Fitting a nanobody to a mixed surface on a GH25 lysozyme

This site posed a problem of mixed chemistry. Nonpolar side chains on strands and a helix lay beside carboxylates and an arginine, so a binder had to cover the greasy patches without burying a charge unpaired. The target was a GH25 family lysozyme from Limosilactobacillus, possibly a single domain of it. All structures and outcomes here were computed, and no binding was measured.

Target sequence: MALYFTDVFSGSADWIVTDPHAQGTIVKVSQGTGYVNPKYEYQYSLAKTNGRLLGLYHYAGGNDPVAEATYFLNHIQEKIGEAVLAIDWEQYQNAAWGNTNWVRKFVDEVHRQTNV

Starting nanobody: DVQLVESGGGSVQAGGSLRLSCAASGKTYMIFAMGWFRQAPGKEREGVAAGRKFGGSTYYADSVKGRFTVSLDNAENTVYLQMNSLKPEDTALYYCAATFVFSFNPLNELQYIYWGQGTQVTVSS

Here is the predicted structure of the unmutated complex.
Amino acid sequence: MALYFTDVFSGSADWIVTDPHAQGTIVKVSQGTGYVNPKYEYQYSLAKTNGRLLGLYHYAGGNDPVAEATYFLNHIQEKIGEAVLAIDWEQYQNAAWGNTNWVRKFVDEVHRQTNV
Amino acid sequence: DVQLVESGGGSVQAGGSLRLSCAASGKTYMIFAMGWFRQAPGKEREGVAAGRKFGGSTYYADSVKGRFTVSLDNAENTVYLQMNSLKPEDTALYYCAATFVFSFNPLNELQYIYWGQGTQVTVSS
């Protein structure tokens, strides 16, 4: 069964989180090893309060994938198991673009730390 | 690792239908999207159709819109491609692909991490 999700980051309007056509919301948490979406907790709480299925994503910066996985997970500890986890992998600001082993290492490390 | 196994390929006359399947196994816990790519002889591989596991979004190349339907079975980690009104131009080796990547352009092969071996589709006049 496929579910409709909206996605949000620091520039997103609140109505995207509360869109009645969506069944879930995936929220940007972090990027690289030095950026956290300043609206992340608010957006996540709003989605949860609105009964949405919950997701969290990290934007790849191309630093060490273990460090980026750790950075991501450190900000979401209590939400692990509650939200689906994803990685955003695009060319912009991503020094590992084109290196698919980077993404695999990131995902393996997320699994190792969370056992999910 | 993730292993992808395609099935459902074969030969059919123009106007016919085929349904491709691809099952993912292994470390499938973060697969975000699965899709279909194809490569005809002498051509570059191109994105055909893709679906996100969460959100239900589907994406299609213009050449297949209205004829092909992609769907995902999240419980089985399986993606399907229903191909109707097939044309000789659809003849190609069809690859299943999977990614952990959340992105805006799901038909971009550079965003897919794992690939199947491909299944042949041949459409005769």

Numbering runs sequentially along each chain and follows no antibody scheme. In the starting model, the binder's CDR1 lay against the target's helix around Val107, and CDR2 met the strand around Phe5. CDR3 stretched from that helix to the target's Asp7 and Tyr57. Each trial was compared with the best design so far, called the parent sequence.

Trial 1. G55V+V101F left the nanobody a weaker predicted binder. In the parent sequence, Gly55 of CDR2 made backbone hydrogen bonds to the target's Leu3 and Tyr4, while Val101 of CDR3 rested on the target's Trp89. Both replacements added bulk and may have crowded the interface, but the variant could not be placed reliably.

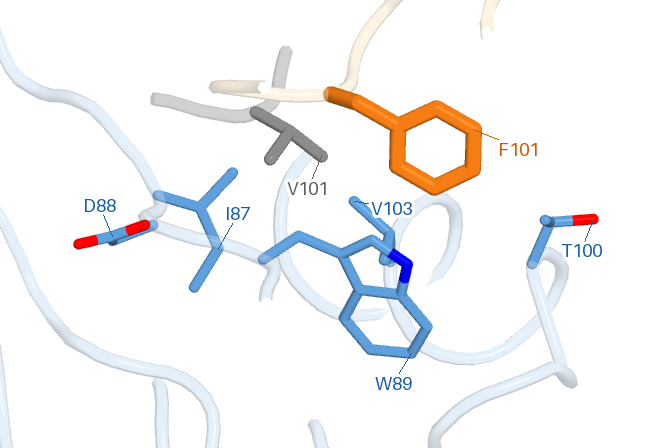
V101F near the target's Trp89 and Val103, with the old side chain gray, the new one orange and target residues blue. Dashes in these pictures mark polar contacts in a single prediction; the text counts only contacts that most of the models share.

Trial 2. When F32P+G56Y+F102V went into the binder, predicted affinity fell. The binder's Phe32 had contacted the target's Ile26 and Ala86, Gly56 had hydrogen-bonded to Leu3, and Phe102 had sat among Asp7, Ile26, Tyr57 and Asp88. Removing two rings plausibly cost packing, although no trustworthy structure showed this.

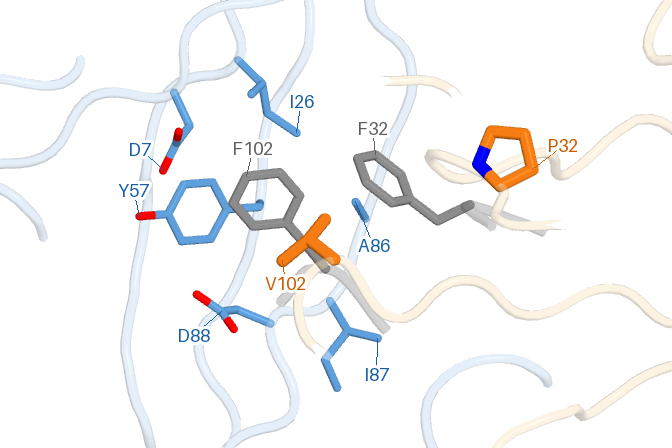
F102V and F32P with the target's Ile26, Tyr57 and Ala86.

Trial 3. Computed binding strength for F102M+F104R+I113V seemed higher than for the parent sequence. The binder's Phe104, in CDR3, had only grazed the target's Asp7. Arginine there formed salt bridges with Asp7, Asp88 and Glu90 and a hydrogen bond to Tyr57. A cation suits such an acidic cluster and probably helped, though it was not tested alone. The binder's Met102 kept the backbone bond to the target's Ile87 but lost Asp7, and Val113 added a contact with the target's Arg104. All three changes were carried forward.

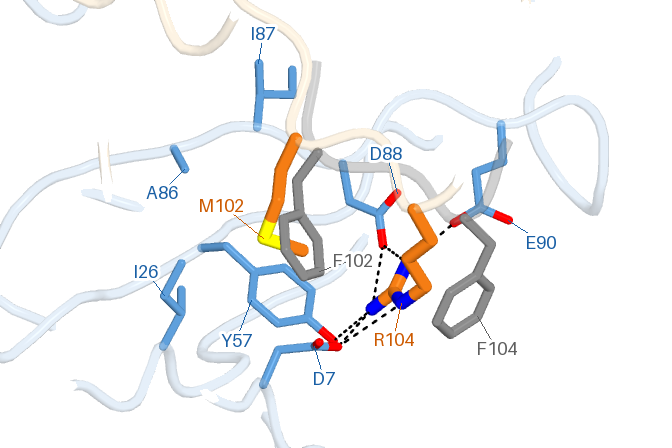
F102M and F104R beside the target's Asp7, Tyr57, Asp88 and Glu90.

Trial 4. Against the new parent sequence, Y29I+F32M+G55S was predicted to lose badly on binding. The binder's Tyr29, in CDR1, had lain on the target's Val107 and His111 and hydrogen-bonded to Asp108, a bond isoleucine cannot make. The variant also gave up the Phe32 ring and the flexibility of Gly55. No credible complex emerged to separate these effects.

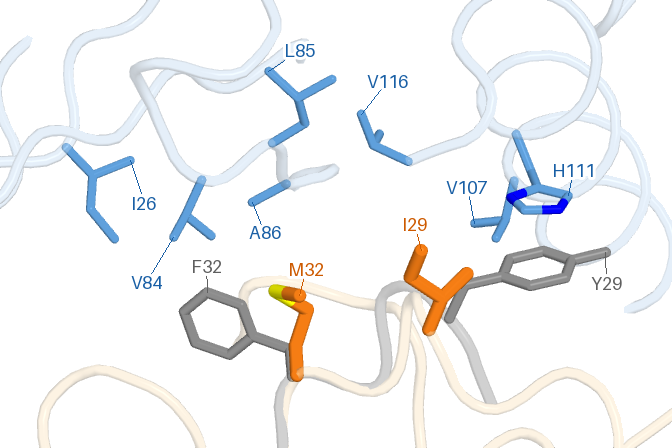
Y29I and F32M laid onto the parent's pose, near the target's Ile26, Ala86, Val107 and His111.

Trial 5. In the presence of Y29S+F100Y, predicted binding appeared about unaffected. The binder's Ser29 traded tyrosine's contacts for hydrogen bonds to the target's His111 and the Val116 backbone. Tyr100 in CDR3 stayed on the target's Val103 and Val107 but lost Arg104. New polar bonds may have offset lost packing, so a ring at position 29 was not indispensable in this combination. The parent sequence was kept.

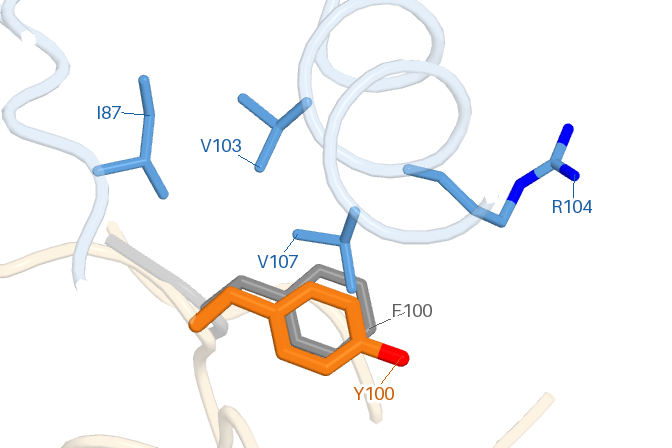
F100Y against the target's Val103, Arg104 and Val107.

Trial 6. F54E+F100R+Y114R left a much weaker binder in the prediction. The binder's Phe54 had covered the target's Phe5 and Val84, Phe100 had covered Val103, Arg104 and Val107, and Tyr114 had leaned on Arg104. The variant's placement was uncertain, but charges are costly to bury on nonpolar surfaces, and both new arginines risked repulsion from the target's Arg104.

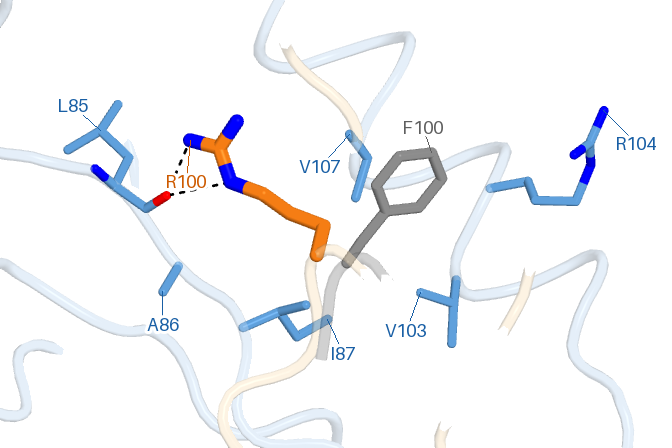
F100R near the target's Val103, Arg104 and Val107.

Trial 7. With Y29L+V101Y in the binder, computed affinity fell sharply. Leucine lacked the hydroxyl that had reached the target's Asp108. Tyrosine brought a large ring where the binder's Val101 had fitted against the target's Trp89 and Val103. As in trial 1, that space may have been too small, though neither variant gave a dependable structure.

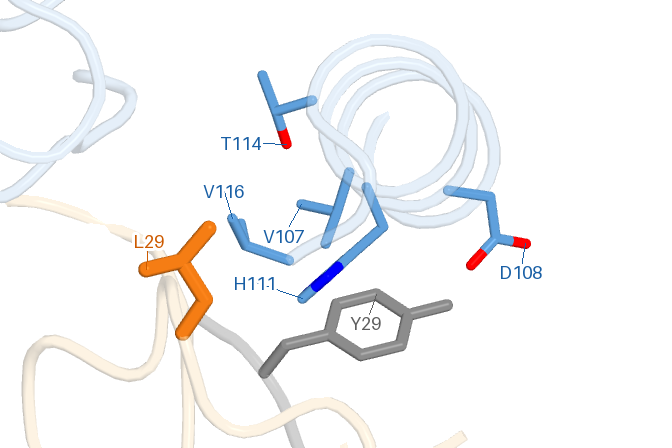
Y29L beside the target's Val107, Asp108 and His111.

Trial 8. Predicted binding strength for Y29F+G55A+Y114K seemed lower than for the parent sequence. The binder's Phe29 retained only the contact with the target's His111. Ala55 touched the target's Tyr4 and Phe5 but lost the backbone bond to Leu3, and Lys114 put a positive charge close to the target's Arg104. The binder's Met30 and Phe32 also shed some packing. Any of these could have contributed.

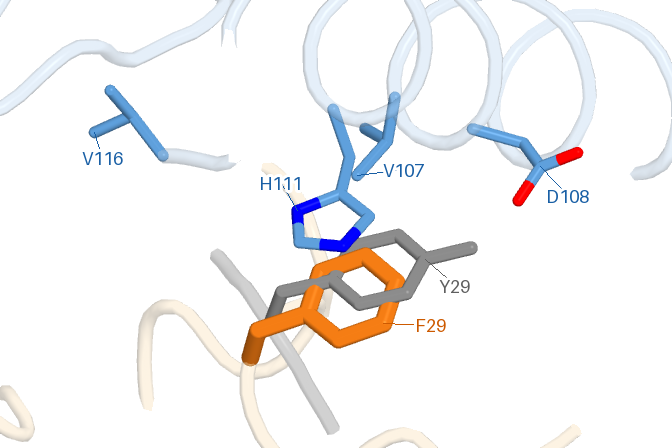
Y29F with the target's Val107, Asp108 and His111.

Trial 9. Against the parent sequence, Y29F+M30F likely lost on binding, according to the model. The binder's Phe30 kept methionine's contacts with the target's Leu85, Val107 and Val110, lost Ala86, and reached His111 and Val116. Phe29 now touched only Val116, with no bond to Asp108. The larger residue at position 30 may have displaced its neighbour.

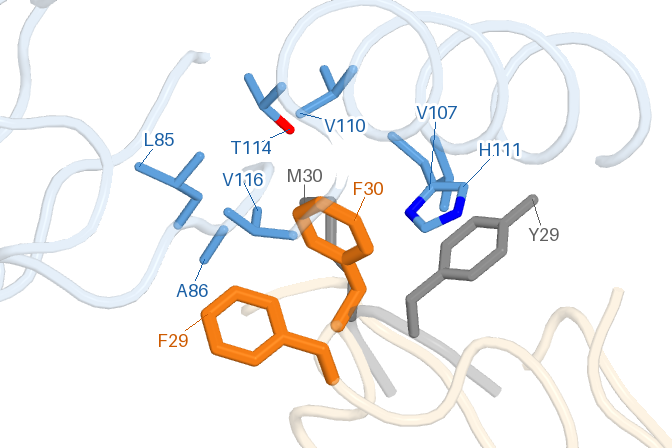
M30F and Y29F near the target's Leu85, Val107, Val110, His111 and Val116.

Trial 10. In the presence of Y29L+G55T, predicted binding appeared greatly diminished. The binder again lost the Tyr29 hydroxyl, and a branched residue replaced the glycine that bonded to the target's Leu3 backbone. Glycine can adopt conformations that threonine resists, which might have mattered, but the model could not settle on an arrangement.

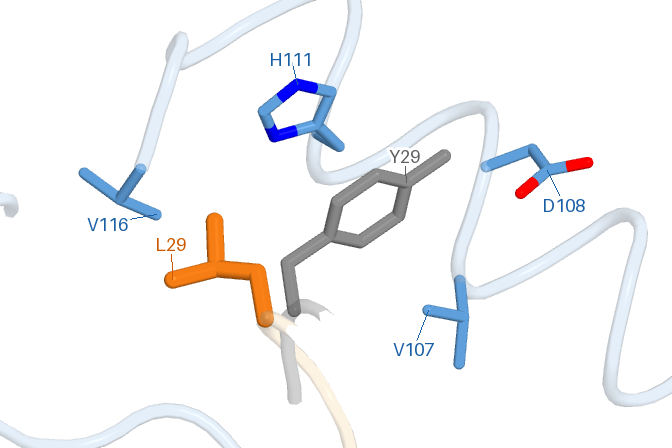
Y29L laid onto the parent's pose, beside the target's Val107, Asp108 and His111.

Trial 11. F54W+M102F left the nanobody a stronger predicted binder. The binder's Phe54, in CDR2, had reached only the target's Phe5 and Val84. Trp54 kept both and spread across the strand residues Gly24 to Ile26 and Leu53 to Gly55, suggesting that the broader indole covered surface previously left open. The restored Phe102 gained the target's Phe5 and Asp7 while losing Asp88. Either change could have helped, and both entered the parent sequence.

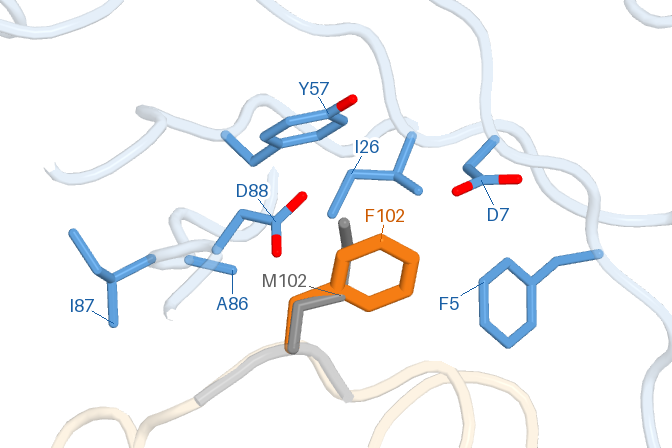
M102F among the target's Phe5, Asp7, Ile26 and Tyr57.

Trial 12. When Y29L+F102L+R104Y went into the binder, predicted affinity dropped steeply. Besides losing Tyr29, the variant removed the ring beside the target's Phe5 and Tyr57 and the cation paired with Asp7, Asp88 and Glu90. Tyrosine cannot form salt bridges, which offered one explanation, though no reliable complex was obtained.

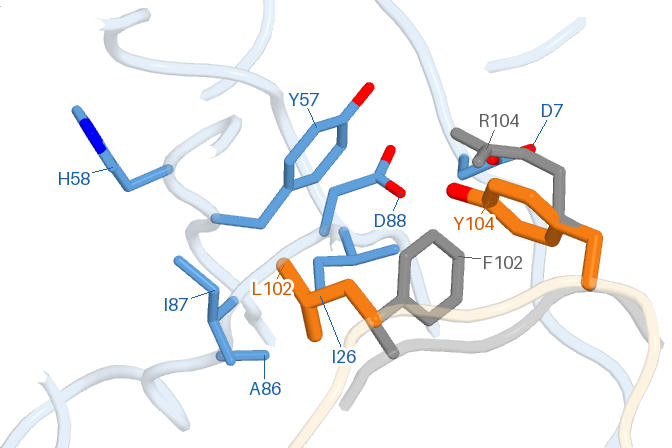
F102L and R104Y laid onto the parent's pose, near the target's Asp7, Tyr57 and Asp88.

Trial 13. Computed binding strength for F102Y+L110K+V113I seemed far higher than for the parent sequence. The binder's Tyr102 preserved phenylalanine's contacts and added a hydrogen bond to the target's Asp7, a good match for a partly nonpolar, partly acidic pocket. Also in CDR3, Lys110 lay on the target's Trp97 as leucine had, and Ile113 added Thr100 to its contacts with Val103 and Arg104. The new bond was a plausible contributor, but the changes were not separated. All three were carried forward.

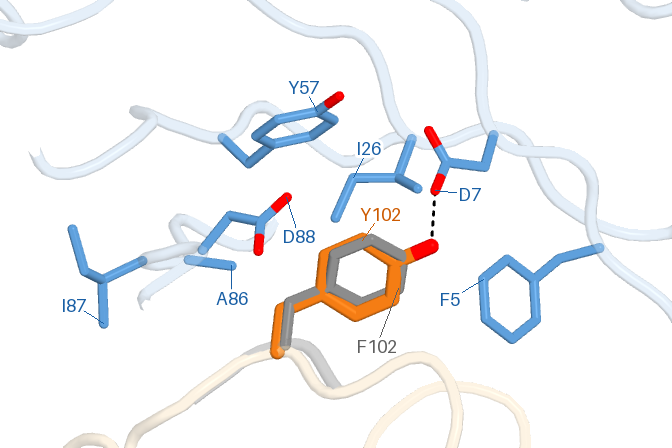
F102Y with the target's Phe5, Asp7, Ile26 and Tyr57.

Trial 14. Against this parent sequence, Y29L+G56R+R104N was expected to lose heavily on binding. The binder's Gly56 had merely brushed the target's Leu3, and arginine added bulk and charge there. Neutral Asn104 could not sustain the salt bridges to the acidic cluster. The structure was unreliable, and Y29L, present in several large predicted losses, again confounded the reading.

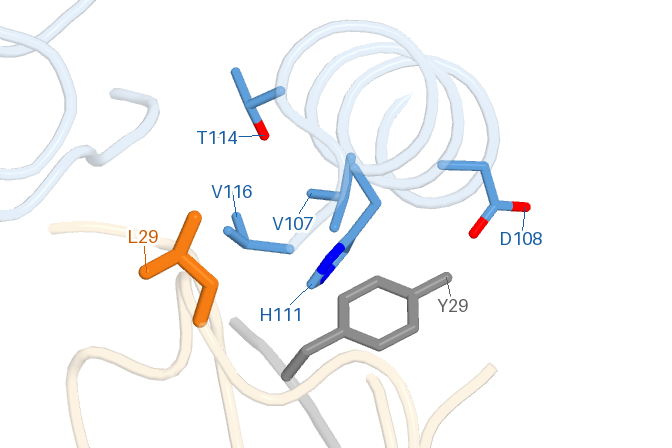
Y29L near the target's Val107, Asp108, His111 and Val116.

Trial 15. In the presence of Y29D+F100I+Y114R, modelled binding appeared severely diminished. The binder's Asp29 would have brought negative charge near the target's Asp108, and Arg114 positive charge near the target's Arg104. Ile100 removed a ring from the face of the helix. Repulsion and poorer packing were reasonable inferences, but no convincing arrangement was found.

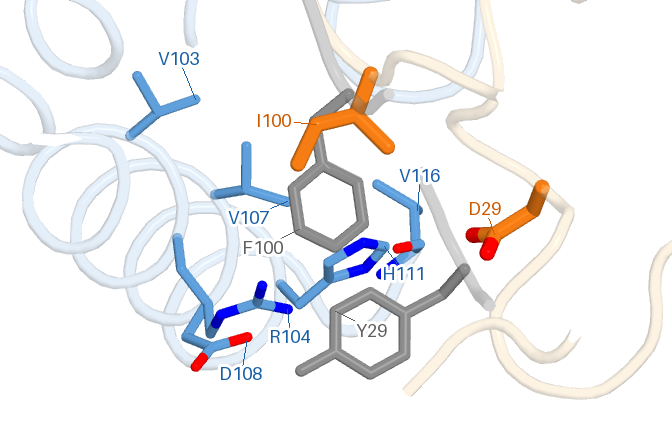
F100I and Y29D along the target's Val103, Arg104, Val107 and Asp108.

The best design was that of trial 13. It differed from the start by F54W+F102Y+F104R+L110K and was predicted to bind far better, with a confidently modelled interface.

Final sequence: DVQLVESGGGSVQAGGSLRLSCAASGKTYMIFAMGWFRQAPGKEREGVAAGRKWGGSTYYADSVKGRFTVSLDNAENTVYLQMNSLKPEDTALYYCAATFVYSRNPLNEKQYIYWGQGTQVTVSS

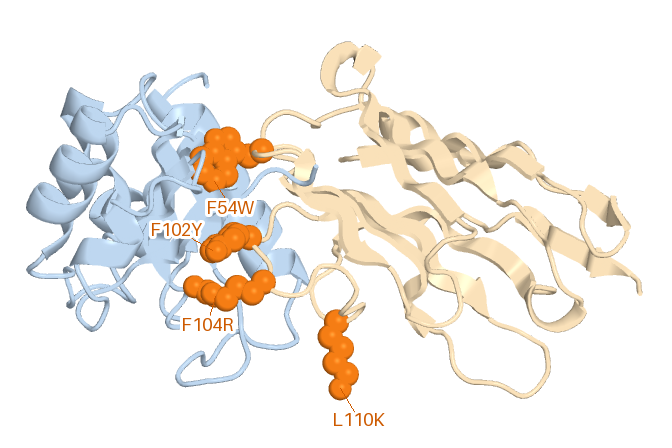
The final complex, with the target pale blue, the binder pale orange and side chains differing from the start as orange spheres.

Since every trial combined changes, the preferences of single positions remained inferences. The predictions favored a broad aromatic at binder position 54 over the target's nonpolar strands, tyrosine at 102 beside Asp7, and arginine at 104 against Asp7, Asp88 and Glu90. Along the target's helix, they favored keeping the binder's Met30, an aromatic at 100, Ile113 and Tyr114, with a hydrogen-bonding residue such as tyrosine or serine at 29. The binder's Phe32 and compact Val101 were also best retained, and position 110 accepted leucine or lysine against the target's Trp97. The predictions disfavored variants that replaced the binder's Gly55 or Gly56, put aliphatic residues at 29, placed charges on the nonpolar patches, or brought like charges near the target's Arg104 or Asp108.